Shaping a minibinder for S-adenosylmethionine decarboxylase

The target is the S-adenosylmethionine decarboxylase proenzyme from Atribacterota, or possibly one domain of it: MKKVFEAGTHLVLDGFTSDTSLLQDLDRVRAFLDEYPDRMHMTKIMPPYVFRYQGDTSQESGLSGIVIIAESHISIHTFPAKGYLSVDVFSCKPFDAEEATQYLIEYFHLSDFQRQILDRGVEYPKELGESISMVYEDRLENLERMAST

The starting design is an 88-residue helical minibinder: SKKEEILELIEEAKEILKEEPSEEEFEKLEEYFEKMKALVDEFAEEEDKNEAHDLFFNALLAFANAGSPYYDNEGLLKALSALEEFLQ

Predicted starting complex, target first:
Amino acid sequence: MKKVFEAGTHLVLDGFTSDTSLLQDLDRVRAFLDEYPDRMHMTKIMPPYVFRYQGDTSQESGLSGIVIIAESHISIHTFPAKGYLSVDVFSCKPFDAEEATQYLIEYFHLSDFQRQILDRGVEYPKELGESISMVYEDRLENLERMAST
Amino acid sequence: SKKEEILELIEEAKEILKEEPSEEEFEKLEEYFEKMKALVDEFAEEEDKNEAHDLFFNALLAFANAGSPYYDNEGLLKALSALEEFLQ
Repeated sequence: MKKVFEAGTHLVLDGFTSDTSLLQDLDRVRAFLDEYPDRMHMTKIMPPYVFRYQGDTSQESGLSGIVIIAESHISIHTFPAKGYLSVDVFSCKPFDAEEATQYLIEYFHLSDFQRQILDRGVEYPKELGESISMVYEDRLENLERMAST
Repeated sequence: SKKEEILELIEEAKEILKEEPSEEEFEKLEEYFEKMKALVDEFAEEEDKNEAHDLFFNALLAFANAGSPYYDNEGLLKALSALEEFLQ
């Protein structure tokens, strides 16, 4: 028996909030990952995993979390010192990107965001994702580029 | 010990991953990862080994993509081996 994996959707959202305490609250981020799949009619396979990432500086530290859903996942990384979060929604099934975005805005009090919707079906990336340290470095580099205009 | 329990779960997972998992075997992998999640979380806290979080997160990410038609077991095996080496 082979699993059949259709081309899917990848939502990437970079969000900004002045309520940085929400980005430091591990239990709240875990609850977000616990509730978010239900809002998009996705089935969780197991409870979320959330932990505090300690980088070299407070600018490189925050919360990292993942929840595995049927045939895909949702991840979040927060940067409290920057008032910034990064959310990735990978799904092999269609989902309502506007509803997904609206929930994030409400949950984290986002005052601004940038969003991309990517089609996963053309070239599937390697299954080993970036390490947490590489994700934090990459996202911080993106923020610096945006700030420099 | 928590370390030994994690290593046993990794070995069981790697045995399954020698070939493409059946649906039943994939369900076993889900169970193994759920057990590993609690053990790794406790191990990292009790032993002050935060790197275990990073390595396990990578394994979870690889596992989430293991059923893709574009993915073979190589990525997941590499992530599990990295965690295994760290624990040994």

The site is a patch of target strands carrying Y49, F51, I66, I68, H73 and H77, bordered by a loop that runs from I45 to P48. The binder lays its third helix across the strands and its second beside the loop. Every structure and binding change here is a computer prediction, not an experimental observation.

Each mutant is made from the current lead, the best design so far, and compared with it. Substitution positions always refer to the binder.

Q: What does A to K at position 64 do? This third-helix alanine rests against target I68 and H73.

A: The modelled interface deteriorates. No reliable pose emerges, so the new contacts are unknown, but a long, charged side chain may be hard to fit where a methyl group sat.

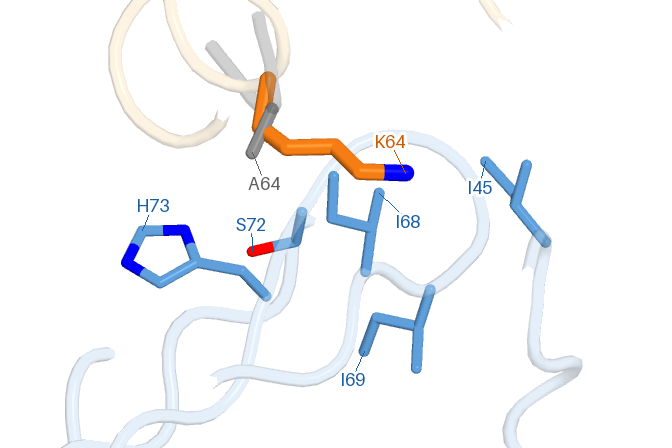
A to K at position 64, overlaid on the earlier pose near target I68, S72 and H73, with the old side chain gray, the new one orange and target residues blue. In every panel, a dashed line is a polar contact in that particular model; a bond that most other predictions lack is treated as absent in the text.

Q: How about L to F at position 60, where leucine nestles among target Y49, I66 and I68?

A: This is predicted to destabilize the complex severely. The model cannot place the binder with confidence, though a rigid ring could plausibly crowd the space that leucine fills.

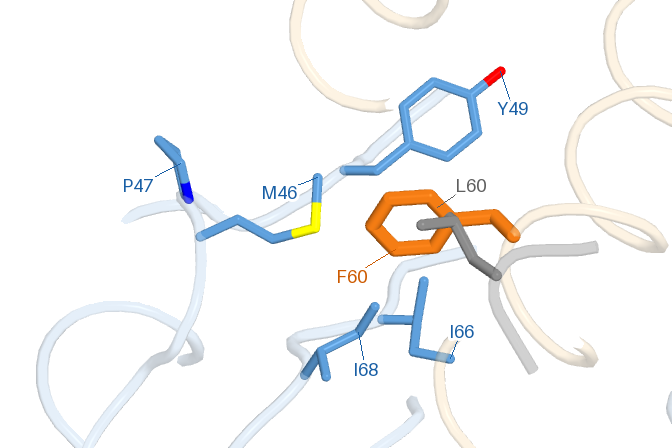
L to F at position 60, with target Y49, I66 and I68.

Q: What follows from K to M at position 37? This second-helix lysine lies against target Y49 and hydrogen bonds to the backbone of target P48.

A: The modelled interface improves, and the mutant becomes the current lead. Methionine gives up the hydrogen bond but packs against target M46 as well as Y49, so an uncharged chain probably suits this greasy edge. Elsewhere, binder N50 gains a hydrogen bond to the backbone of target Q54.

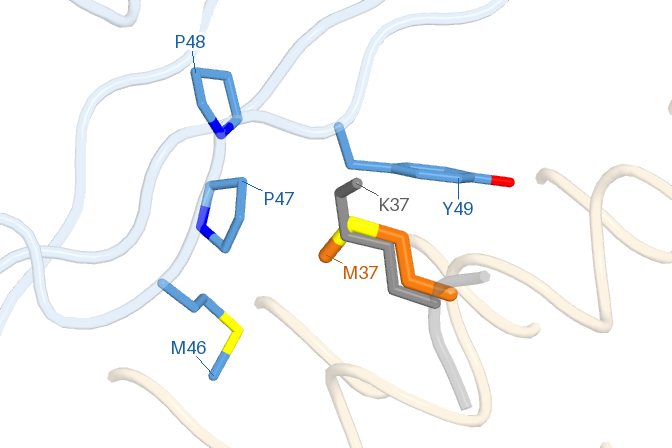
K to M at position 37, with target M46, P48 and Y49.

Q: Does E to D at position 20 matter? The loop glutamate has no lasting contact with the target.

A: Predicted binding is essentially unchanged, and the current lead stays. Aspartate only grazes target M1, and it keeps the same charge at a peripheral spot.

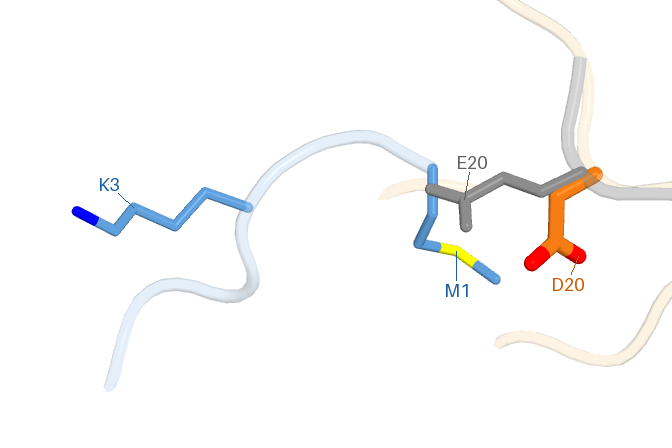
E to D at position 20, near target M1 and K3.

Q: And H to W at position 53? The histidine hydrogen bonds to target Y49 and packs against both that residue and target F51.

A: The modelled interface deteriorates sharply. Tryptophan touches target F51 and R52 but loses Y49 altogether. The larger ring probably cannot reproduce histidine's combination of close fit and hydrogen bonding.

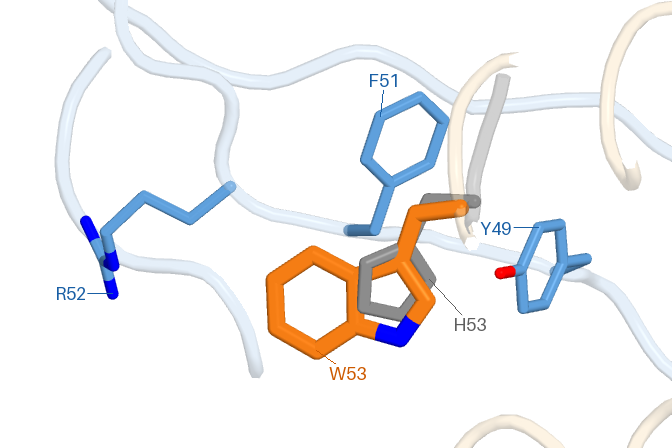
H to W at position 53, with target Y49, F51 and R52.

Q: What about L to V at position 60, again replacing the leucine among target Y49, I66 and I68?

A: The substitution is predicted to destabilize the complex. Valine keeps both target isoleucines but no longer reaches Y49. Taken with the phenylalanine result, this suggests that size and shape matter here as well as hydrophobicity.

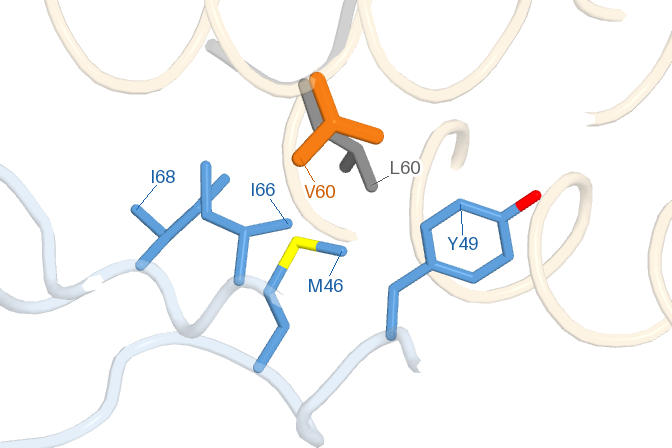
L to V at position 60, with target Y49, I66 and I68.

Q: How does A to Y at position 64 fare, in place of the alanine against target I68 and H73?

A: Here the modelled interface deteriorates badly. The binder shifts, the tyrosine lands on target I45 and M46, and binder F57 loses target F51. As with lysine, there seems to be too little room in the original position.

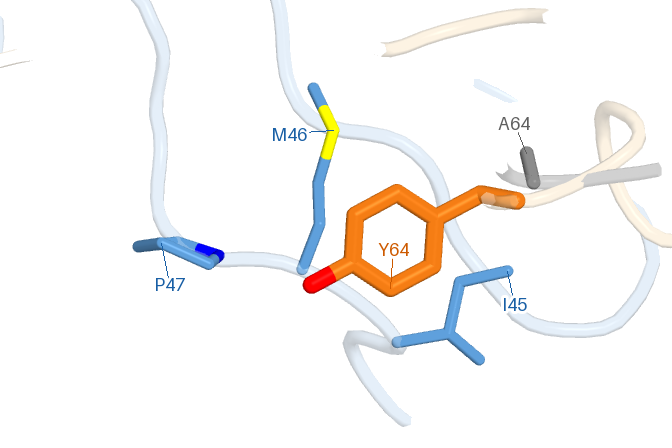
A to Y at position 64, with the old binder overlaid on the new pose near target I45, M46 and P47.

Q: What comes of F to L at position 63, where a third-helix phenylalanine touches target M46?

A: It is predicted to stabilize the complex, and this mutant, which retains M37, becomes the current lead. Leucine packs against target I68 instead, while binder N50 loses its hydrogen bond. The smaller, branched side chain may fit more neatly beside the strands.

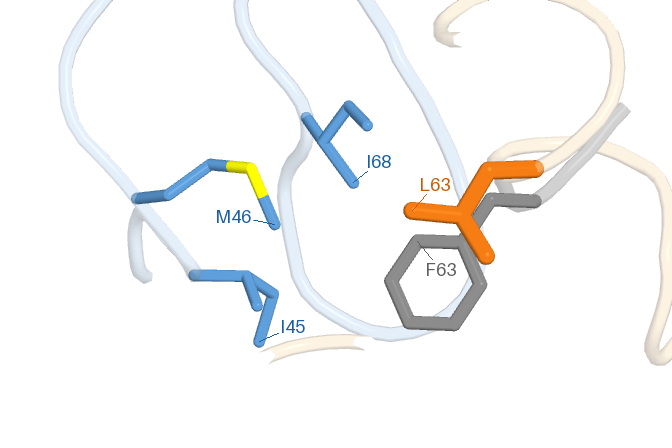
F to L at position 63, with target I45, M46 and I68.

Q: Next is E to D at position 34. What happens when this second-helix glutamate, which leans on target P47, is shortened?

A: The modelled interface deteriorates. Aspartate still touches P47, but binder M37 loses target M46 and P47, despite gains elsewhere. With the charge unchanged, the likely causes are shorter reach and aspartate's poorer fit in helices.

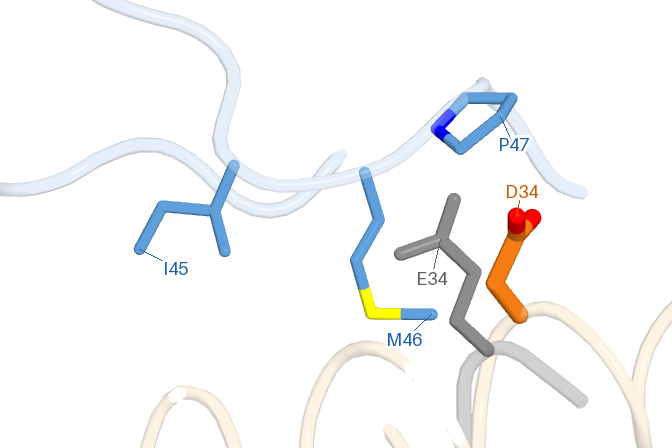
E to D at position 34, with target I45, M46 and P47.

Q: What is the effect of A to P at position 64, the alanine facing target I68 and H73?

A: A large destabilization of the complex is predicted. Proline makes no stable target contact, the binder moves, and its L60 comes off target I68. Proline lacks the backbone hydrogen a helix needs, so this position probably demands regular helical geometry as well as small size.

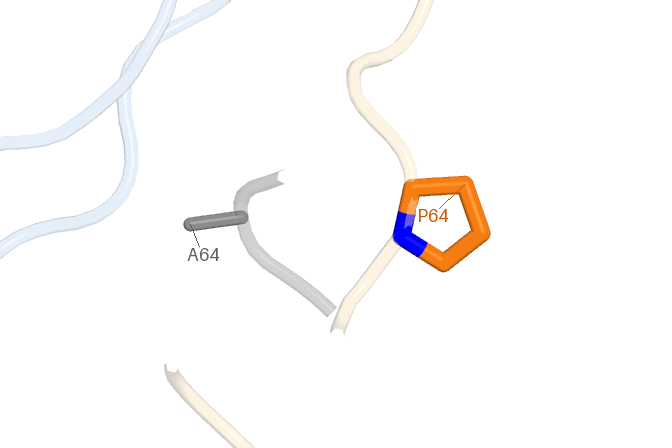
A to P at position 64, with the old binder overlaid on the new pose and no target residue near enough to draw.

Q: Does Y to L at position 71 change anything? This loop tyrosine touches target L128.

A: The modelled interface holds about level, so the substitution is not kept. Leucine has no persistent partner, while binder L61 picks up target E127. The tyrosine's contact appears dispensable.

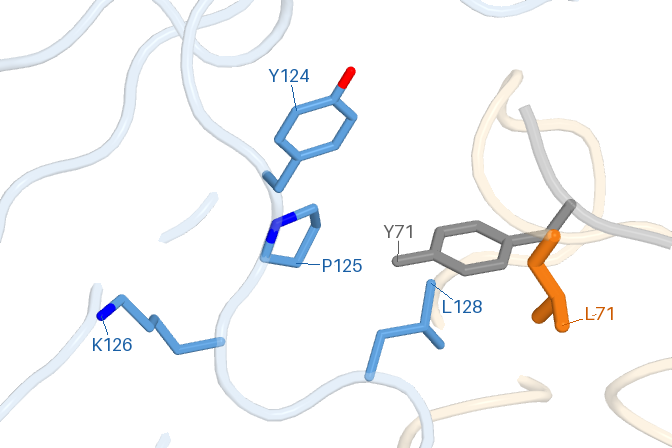
Y to L at position 71, with target Y124 and L128.

Q: What of P to E at position 69, a loop proline resting on target F5?

A: The predicted stability of the complex hardly moves, and the current lead stands. Glutamate merely brushes F5, again suggesting that this binder loop contributes little.

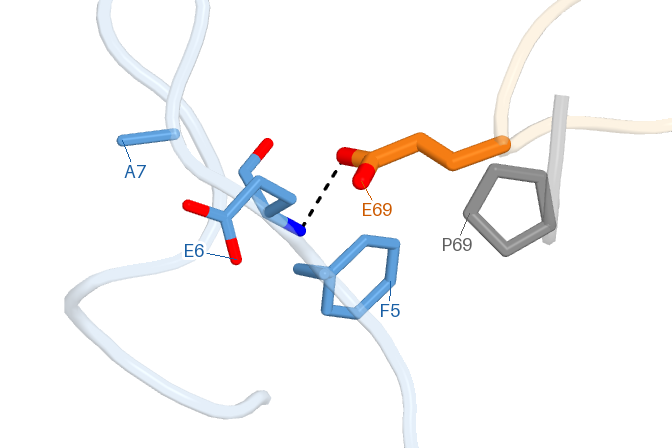
P to E at position 69, with the old binder overlaid on the new pose near target F5, E6 and A7.

Q: How does L to F at position 60 behave now that M37 and L63 are present? The leucine still sits among target Y49, I66 and I68.

A: Once more, the modelled interface deteriorates severely. Phenylalanine keeps those partners and adds target M46, but the binder shifts, its M37 losing target P47 and its F57 losing target S64. The ring probably makes room by displacing the rest of the interface.

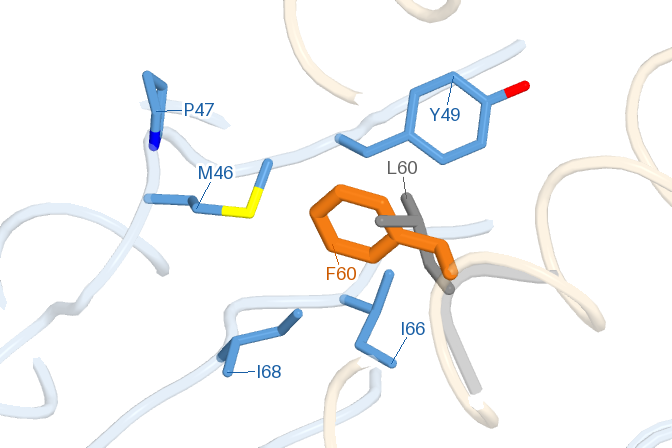
L to F at position 60, with target M46, Y49, I66 and I68.

Q: What happens with D to F at position 54? This third-helix aspartate lies against target I132.

A: The substitution is predicted to stabilize the complex, and it joins M37 and L63 in the current lead. The binder resettles, with the new ring against target F51 and Y53. Aromatic packing in place of a charge apparently outweighs the loss of binder contacts with target I132 and E130.

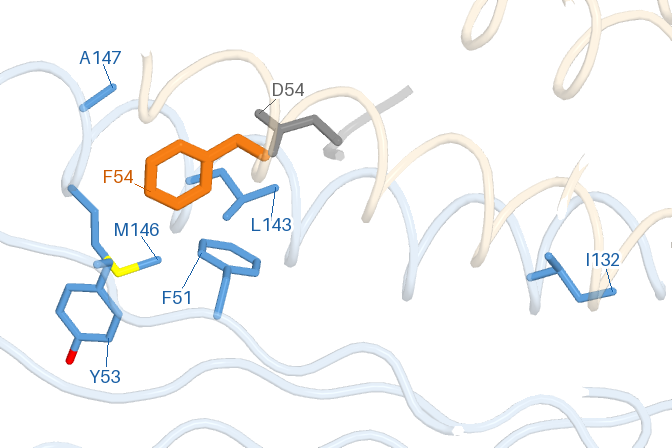
D to F at position 54, with target F51, Y53 and I132.

Q: And L to F at position 61, where leucine meets target I66 and H73?

A: The modelled interface deteriorates. The ring has the same partners, but the binder changes position, its L60 leaving target I68 and its E34 leaving target M46. New contacts with target I132 evidently do not compensate for what looks like crowding.

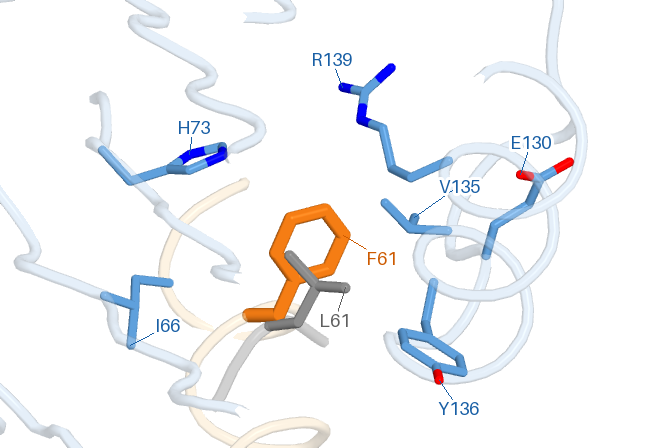
L to F at position 61, with target I66 and H73.

Q: What does F to L at position 57 bring? The phenylalanine spans target F51, S64, G65, I66 and H77.

A: This mutant is predicted to destabilize the complex. Leucine holds on to F51 and I66 but loses the others. Because target G65 has no side chain, it probably leaves a flat hollow that a broad ring covers better.

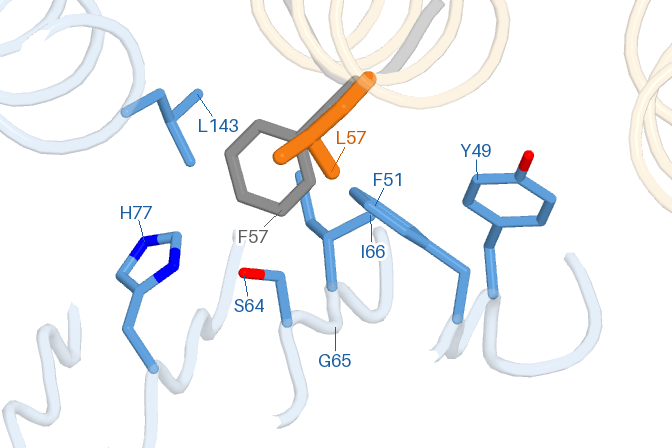
F to L at position 57, with target F51, S64, G65, I66 and H77.

Q: How about F to L at position 56, whose ring lies against target Y49?

A: The modelled interface deteriorates markedly. Leucine still touches Y49, but the binder shifts, and its E34 and M37 both lose target M46. The local contact alone does not explain so large an effect, though the ring may help brace the binder's helices.

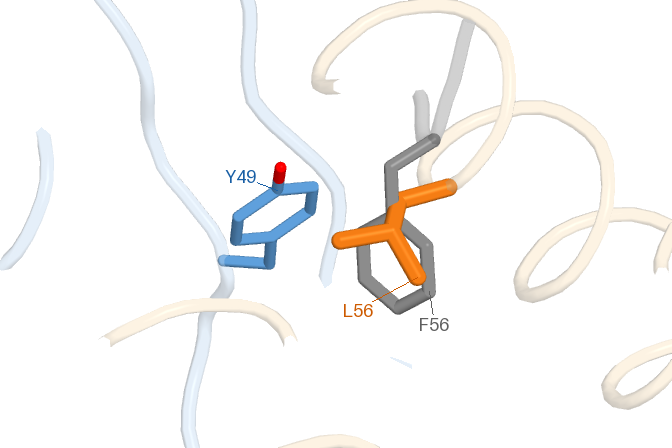
F to L at position 56, with target Y49.

Q: What results from F to N at position 57, replacing the ring that covers target F51, S64, G65, I66 and H77?

A: It is predicted to destabilize the complex greatly. Asparagine only skims target Y49 and I66, the binder moves, and its L63 loses target I68. Leucine at least kept the hydrophobic character, while asparagine gives up both that and the ring, which likely explains the greater cost.

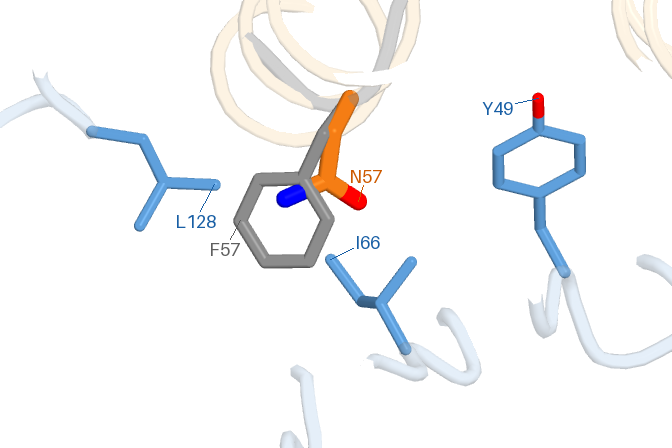
F to N at position 57, with the old binder overlaid on the new pose near target Y49 and I66.

Q: What about N to F at position 58, a third-helix asparagine with no consistent target partner?

A: The modelled interface deteriorates steeply. Phenylalanine reaches target Y136, but the binder shifts, its E30 and E34 losing target I45 and M46, respectively. The new contact may draw the binder away from that loop.

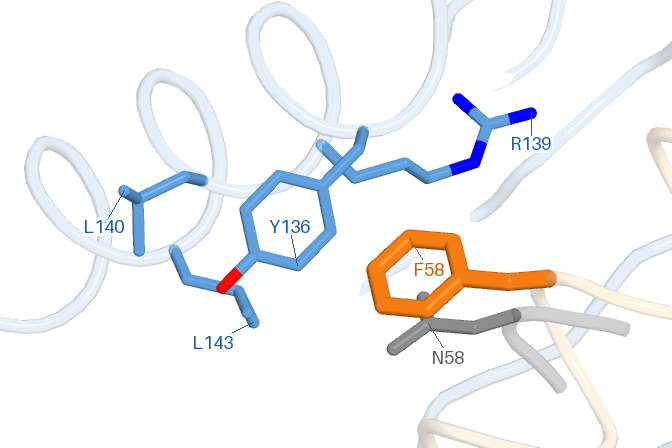
N to F at position 58, with target Y136, R139 and L140.

The best design overall carries K to M at position 37, D to F at position 54 and F to L at position 63. Its modelled interface is confidently placed and greatly improved over the start.

Its sequence is: SKKEEILELIEEAKEILKEEPSEEEFEKLEEYFEKMMALVDEFAEEEDKNEAHFLFFNALLALANAGSPYYDNEGLLKALSALEEFLQ

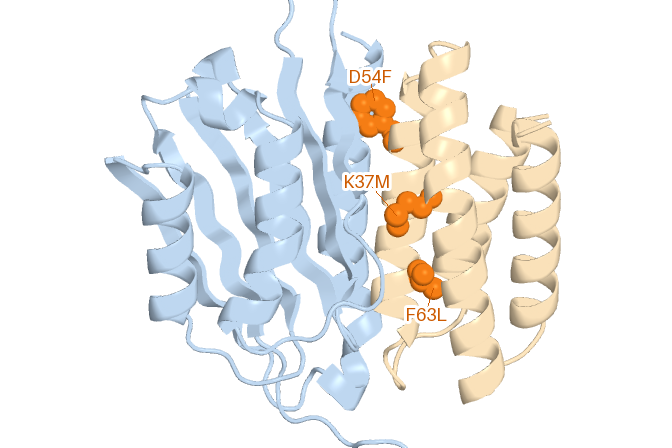
The final complex, with the target pale blue, the binder pale orange and the side chains that differ from the start as orange spheres.

For this target, the predictions favor a closely fitted, mostly hydrophobic helix face. They favor phenylalanine at binder position 57 over target G65 and I66, at 54 beside target F51 and Y53, and at 56 against target Y49, which also hydrogen bonds with binder H53. Leucine suits binder positions 60, 61 and 63 around target I66 and I68, and position 64 is best left as alanine. Along the target loop at M46 and P47, the preference is for methionine at binder position 37 and glutamate at 34.

The predictions argue against aromatic rings at binder positions 58, 60 and 61, tryptophan at 53, bulk or proline at 64, and smaller side chains at 34, 56, 57 or 60. Binder loop positions 20, 69 and 71 tolerate the substitutions tried. An added contact is worth weighing against the packing it disturbs elsewhere.